Scientist: This site on Gp37, a protein from Alphaproteobacteria, poses a problem of mixed chemistry: how does a 63-residue minibinder cover greasy side chains while accommodating the charges and backbone groups among them?

The target sequence: MLETIAAQLRTAGDPIIAVELAENLDAVARGTASKSGTAFLVPWSERGRDNMLATGGFRQLVDVQFLVAVVIRYHADARGADRVALFENVKSSIEGVLAGWQPDPYADPMALVGGEASPLGNNVTVYVQTWQTTRYLEGAET

The starting binder: MRIEEIAEVIRKIVKKNRPKLEENGVDVEYILEKVEEALENPSLKSKEYLLAILIYLADILNQ

Predicted starting complex, target first:
């Protein structure tokens, strides 16, 4: 699922220029973002629901959340309106390829849960969004 | 991943790199206060915020 979401994010194009898969926090901390628009895709949580099958096996729906973190680097001379425009363009690019999109035919459409930005410093802010979908977990056939 | 894991990585980065962060205009005490606030009131919002801070610090250090 993670690779599928990353591939979809890579179709956003400018201002999203790169997508990094972050399987752990050490990978995130070593990040090599060099330009505005580097995104990190981070698995966040899974929460299983009850078994769906009354008899004859096991099938469970799992709620899945991912974080999409994007580095936004502003030009040193950028004014407030230009900063707002870049921020909104980054958001629109991510949302344009993820909102309502299904990672597989049986997954819930991707839905935005929330988002937070870091403080602006050194002409950089980082915006983190939480996205939600589902997956099935199936047991051995009987 | 847990918010406590994000907080611990932030603390390690700050401890190791405080002079360089401060040279780049990072208010390290403010960041540490935000980490403690997030640990006292954990939520999805506070985890998003701490991950944003972690990536922000990593970006500054990779310049």
């Amino acid at each position: 699922m993670l690779e599928t979401i990353a591939a979809q994010l890579r179709t956003a194009g400018d201002p999203i220029i790169a997508v990094e898969l972050a399987e752990n926090l050490d990978a995130v901390a070593r990040g090599t973002a060099s330009k505005s628009g580097t995104a990190f895709l981070v698995p966040w949580s899974e929460r299983g629901r009850d078994n769906m099958l009354a008899t004859g096996g096991f099938r469970q729906l799992v709620d899945v959340q991912f974080l999409v973190a994007v580095v936004i680097r502003y030009h040193a001379d950028a004014r407030g309106a230009d900063r707002v425009a870049l921020f909104e363009n980054v958001k629109s690019s991510i949302e344009g390829v993820l909102a309502g999109w299904q990672p597989d035919p049986y997954a819930d459409p991707m839905a935005l849960v929330g988002g937070e930005a870091s403080p602006l410093g050194n002409n950089v802010t980082v915006y983190v969004q939480t996205w939600q979908t589902t997956r099935y977990l199936e047991g051995a056939e009987t | 991943m847990r918010i406590e894991e994000i907080a611990e990585v932030i603390r390690k980065i700050v401890k190791k790199n405080r002079p360089k962060l401060e040279e780049n205009g990072v208010d390290v005490e403010y960041i540490l206060e935000k980490v403690e606030e997030a640990l006292e009131n954990p939520s999805l919002k506070s985890k998003e915020y701490l991950l944003a801070i972690l990536i922000y610090l990593a970006d500054i250090l990779n310049q």

Colleague: Mainly with its third helix, which lies across the target's strands and a neighbouring helix. All structures and outcomes here are computed, not measured. Each trial is compared with the reference, the best design so far.

Scientist: The binder's M1 touches target L25, V42 and W44, with a backbone hydrogen bond to W44. Does M1→S hurt binding?

Colleague: No, it is predicted to help, and this becomes the reference. Serine makes no steady contact, but binder R2 now packs against W44 and bonds to its backbone. The smaller residue may let its neighbour settle there.

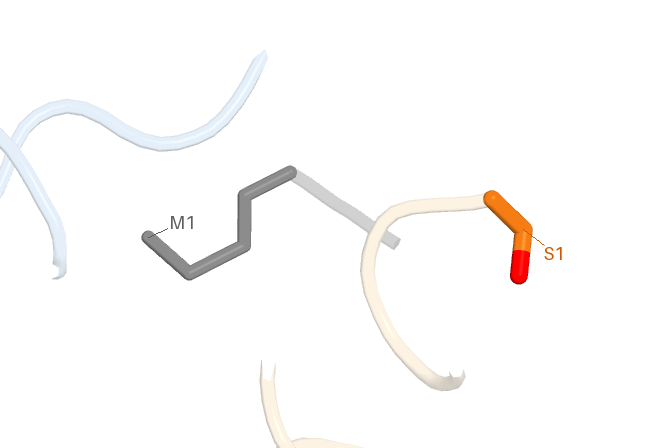
M1→S, with the old binder overlaid on the new pose and no target residue near enough to draw; close-ups show old side chains gray, new ones orange and target residues blue. Dashes in these pictures mark polar contacts in a single prediction; the text follows the consensus of the predictions, so the two can differ.

Scientist: Binder A52 rests on target S118 and V126. After A52→D, is binding up, down or flat?

Colleague: Sharply down in the prediction, with no reliable placement of the binder. Aspartate probably crowds this spot and buries a charge.

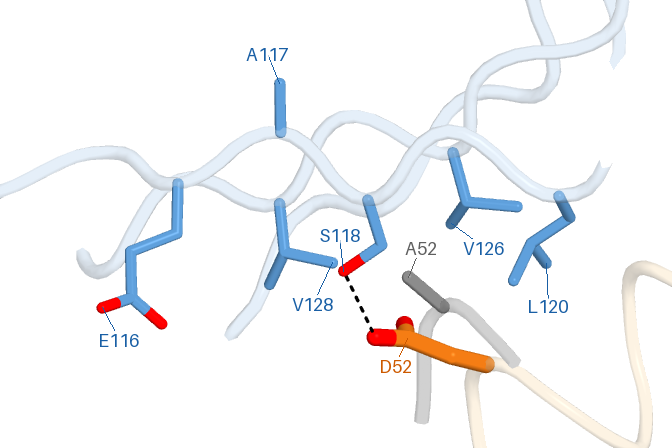
A52→D among target E116, S118, V126 and V128.

Scientist: Next come E48→L, I55→M, Y56→V and I60→V. Binder E48 lies along target G114 to E116 and hydrogen-bonds to T130, I55 touches V28 and V126, Y56 touches G121 and V124, and I60 meets N122. Does the binder attach better?

Colleague: No, it is expected to attach far less well, and no dependable pose emerges. Losing the tyrosine's broad ring could matter, but four simultaneous replacements obscure the cause.

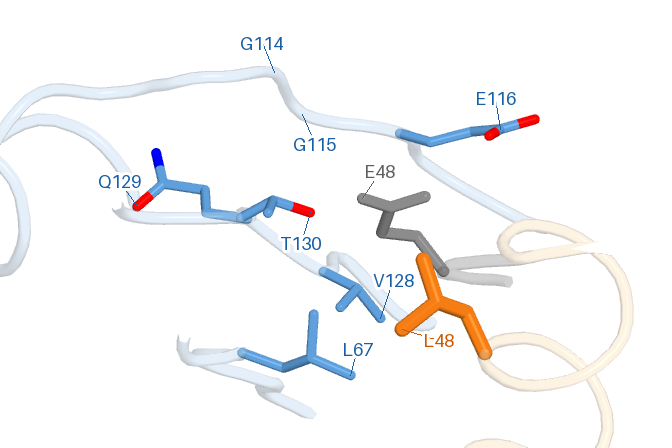
E48→L beside target G114, G115, E116, V128 and T130.

Scientist: Classify R2→K, A52→L, I60→E and N62→E together. Binder R2 holds target W44, A52 meets S118 and V126, I60 touches N122, and N62 bonds to the G31 backbone.

Colleague: Strongly affinity-reducing, as modelled, again without a trustworthy pose. Crowding at binder position 52 is plausible, though not isolated.

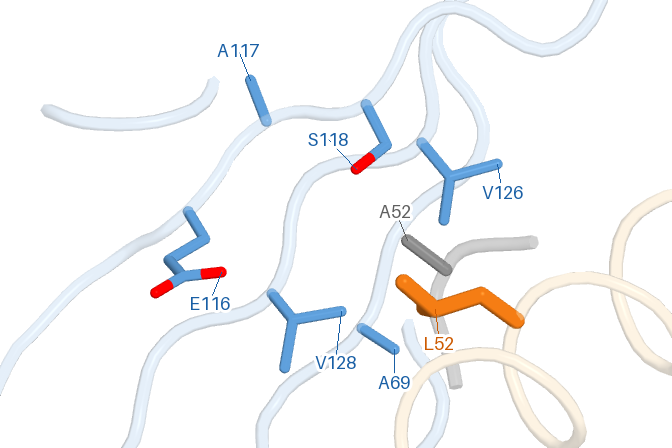
A52→L near target S118, V126 and V128.

Scientist: Binder K47 touches target W44 and T130, E48 sits against E116, Y49 touches E116 and P119, and D59 forms a salt bridge with R73. What is your estimate for K47→I, E48→Q, Y49→I and D59→L?

Colleague: They greatly strengthen binding, by this estimate, and all enter the reference. Binder I47 packs on W44, I49 on E116, and L59 on S34, V71 and R73. Q48 keeps the T130 hydrogen bond and adds bonds to the G114 and V128 backbones. Removing an acid beside E116 and adding nonpolar packing may both help, but no single replacement can take the credit.

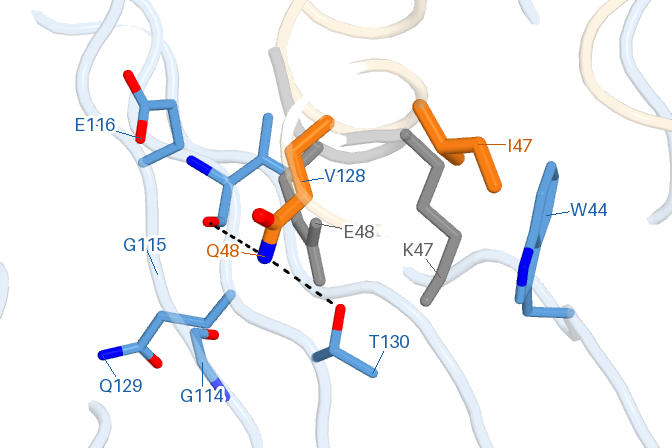
E48→Q and K47→I with target W44, G114, E116, V128 and T130.

Scientist: Binder E5, in the first helix, leans on target L25. Does E5→V hurt?

Colleague: Yes, predicted binding suffers badly. Valine only grazes L25, and binder L54 loses target A29. The contacts explain little; valine may suit the start of a helix less well than an acid does.

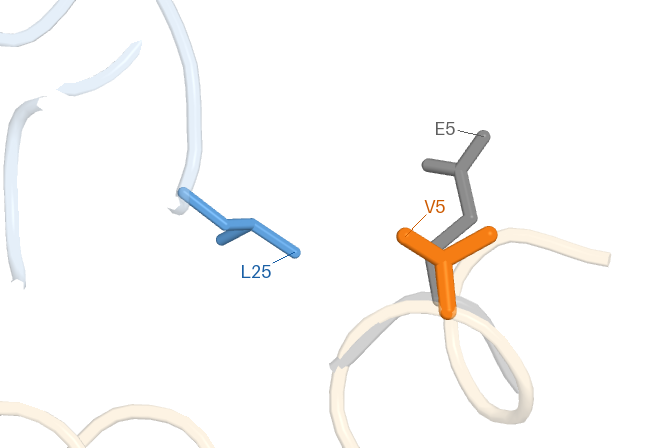
E5→V beside target L25.

Scientist: Binder A52 touches target V126, and L59 touches S34, V71 and R73. Up, down or flat after A52→G with L59→F?

Colleague: Down, by the prediction. Phenylalanine reaches further, adding target A33, K35 and V124, while glycine scarcely meets V126. Glycine may loosen the helix, or the ring may shift its seating.

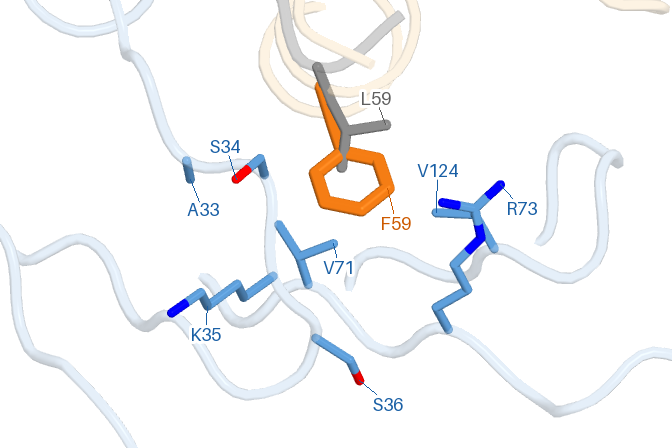
L59→F among target A33, S34, K35, V71, R73 and V124.

Scientist: With binder E5 on target L25, and Q48 bonded to G114, V128 and T130, does E5→D plus Q48→M attach better?

Colleague: No, predicted attachment is about as before, so the reference stays. Methionine covers target G114 to E116, V128 and Q129, perhaps trading hydrogen bonds for packing. Aspartate only grazes L25, as valine did, which suggests that the acid matters more than that contact.

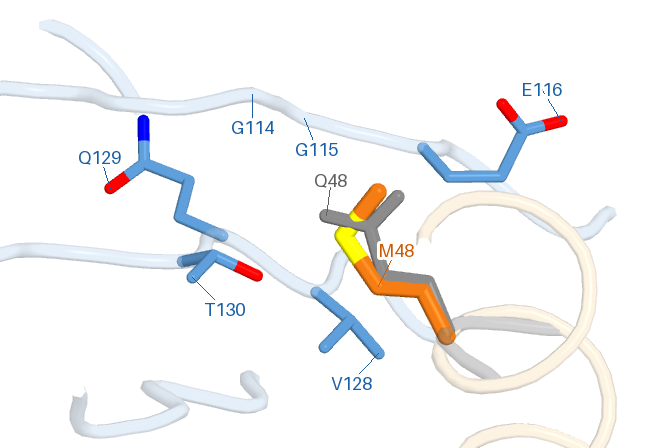
Q48→M along target G114, G115, E116, V128 and Q129.

Scientist: Binder A52 sits on target V126, and I53 brushes L120. How would you classify A52→I with I53→M?

Colleague: Heavily affinity-reducing in the prediction, with no credible pose. Isoleucine is probably too bulky, although the methionine may contribute.

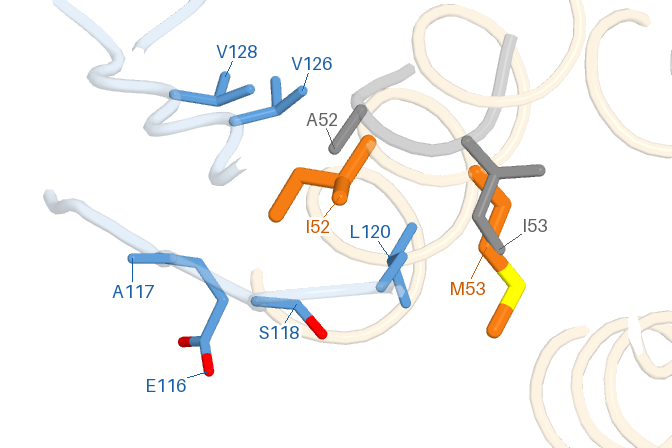
A52→I and I53→M near target S118, L120 and V126.

Scientist: Binder I6 packs against target L25 and W44, and I60 against N122. Do I6→E and I60→V strengthen, weaken or preserve binding?

Colleague: They preserve it, by this estimate, and are not kept. Glutamate retains both contacts, presumably through its methylene groups. Valine has no lasting contact, so that touch on N122 seems dispensable.

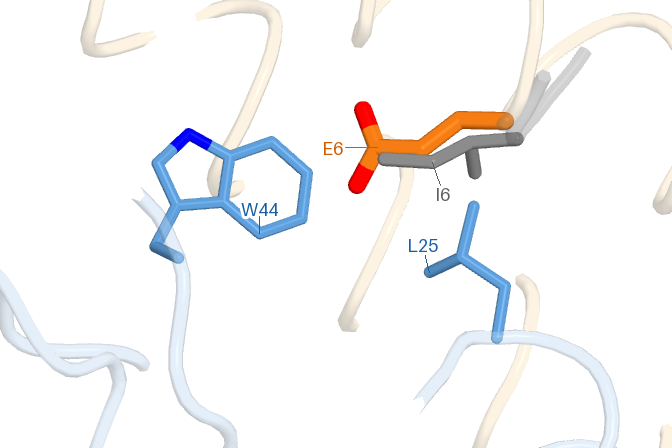
I6→E beside target L25 and W44.

Scientist: Now I6→L and I55→V. Binder I6 meets target L25 and W44, while I55 meets V28, F40 and V126. Does the pair hurt?

Colleague: No, it helps computed binding, and both join the reference. Leucine keeps the same partners, valine keeps F40 and V126, and binder L51 gains target A69. The shorter valine may let the helix settle closer, but the two effects are not separated.

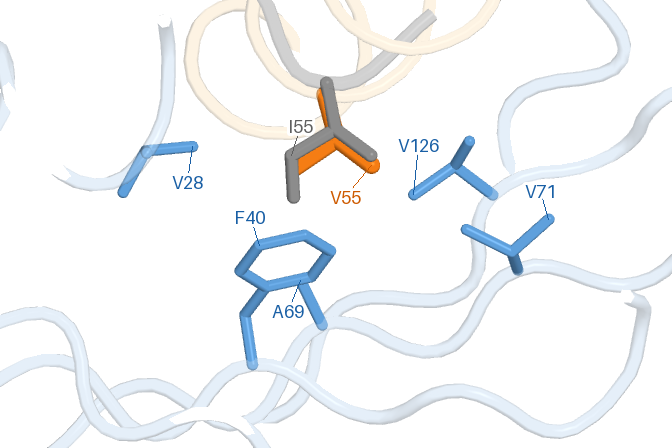
I55→V among target V28, F40, A69, V71 and V126.

Scientist: Binder Q48 bonds to target G114 and T130, and A58 touches A29. Up, down or flat with Q48→M and A58→S?

Colleague: Flat, as predicted, leaving the reference unchanged. Methionine again swaps hydrogen bonds for packing. Serine bonds to the target backbone at V28, A29 and G31, perhaps only repaying the cost of leaving water.

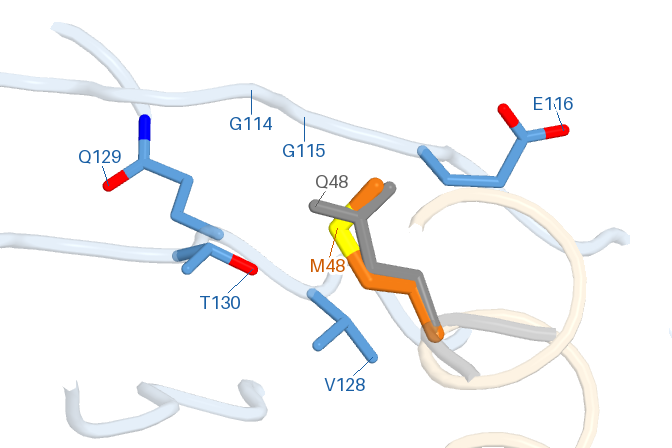
Q48→M against target G114, G115, E116, V128 and T130.

Scientist: Binder N24 has a backbone hydrogen bond with target N122, and I53 skims L120. Is attachment better after N24→D and I53→F?

Colleague: No, it is predicted to be much poorer. Phenylalanine packs on L120, but aspartate hardly reaches N122, and binder L59 loses target R73. Either the charge or the ring could be disturbing the fit.

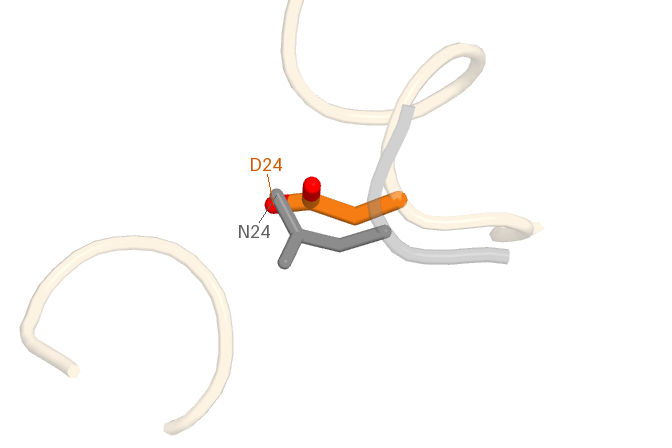
N24→D, with no target residue near enough to draw.

Scientist: Classify I3→Q, E5→P, I13→T and L51→F. Binder I3 brushes target W44, E5 touches L25, I13 brushes A29, and L51 packs on V28, L67 and A69.

Colleague: Severely affinity-reducing, by computation. Phenylalanine adds target L25, V42 and V128, while the other three make little or no contact. Proline and threonine may unsettle the first helix, or the ring may overfill its space.

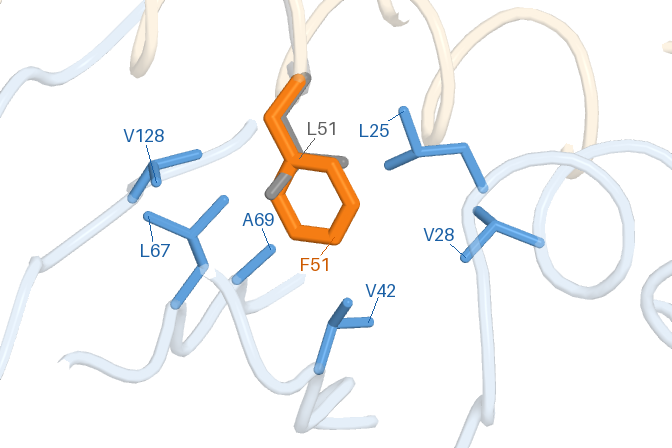
L51→F among target L25, V28, V42, L67, A69 and V128.

Scientist: Binder A52 rests on target V126. What is your estimate for A52→E alone?

Colleague: It greatly weakens binding, by this estimate. Glutamate bonds to the target's A117 and S118 backbones but brings its charge near E116, and binder L59 loses target R73. Repulsion probably compounds the crowding suspected for every larger residue tried here.

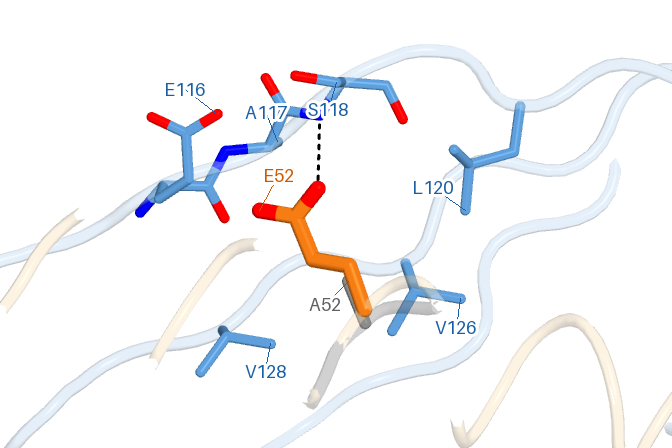
A52→E near target E116, A117, S118, V126 and V128.

Scientist: Binder L6 touches target L25 and W44, binder L44 touches V113 and T130, I47 touches W44, and I53 grazes L120. Do L6→I, L44→H, I47→F and I53→L hurt?

Colleague: Yes, predicted binding falls steeply. Histidine bonds to target T130, phenylalanine adds L67, and leucine packs on L120. However, binder I6 lacks the W44 contact, Q48 loses G115, and L59 loses V71. The new rings may push the helix out of position, though the cause is not isolated.

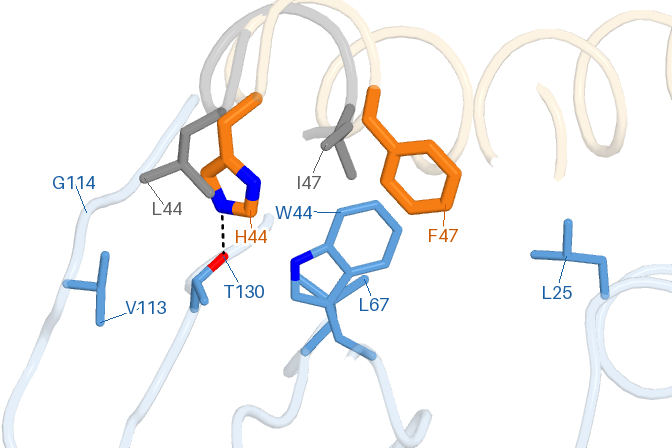
L44→H and I47→F with target W44, L67, V113 and T130.

Scientist: Which design is best overall?

Colleague: The one carrying M1→S, I6→L, K47→I, E48→Q, Y49→I, I55→V and D59→L. It has a confidently modelled interface and is predicted to bind far better than the start.

Its sequence: SRIEELAEVIRKIVKKNRPKLEENGVDVEYILEKVEEALENPSLKSIQILLAILVYLALILNQ

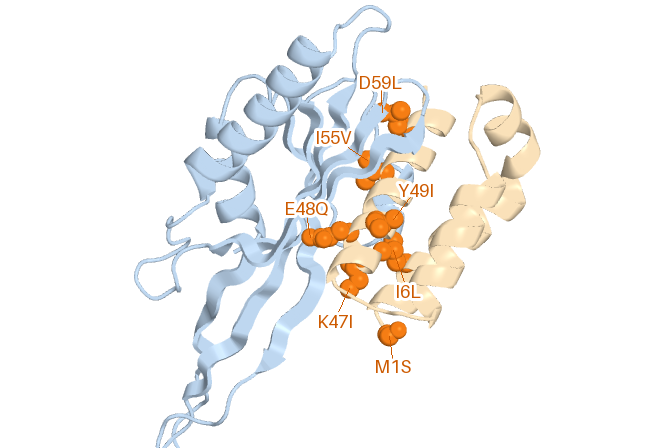
The final complex, with the target pale blue, the binder pale orange and side chains that differ from the start as orange spheres.

Scientist: What does this target want from a binder?

Colleague: The predictions favor a closely seated helix with aliphatic side chains: binder I47 on target W44, L51 on V28, L67 and A69, V55 on F40 and V126, and L59 on V71 and R73. They favor alanine at binder position 52, over target V126, and neutral glutamine or methionine at 48, beside target E116. Binder Y56 covers the target's L120 to V124 stretch. In the first helix, R2 and L6 hold target W44, and an acid suits position 5.

They argue against bulk or negative charge at binder position 52, and against valine at 5. Every trial that introduced phenylalanine also fared worse, though always alongside other replacements. Extra contacts alone do not ensure better predicted binding here.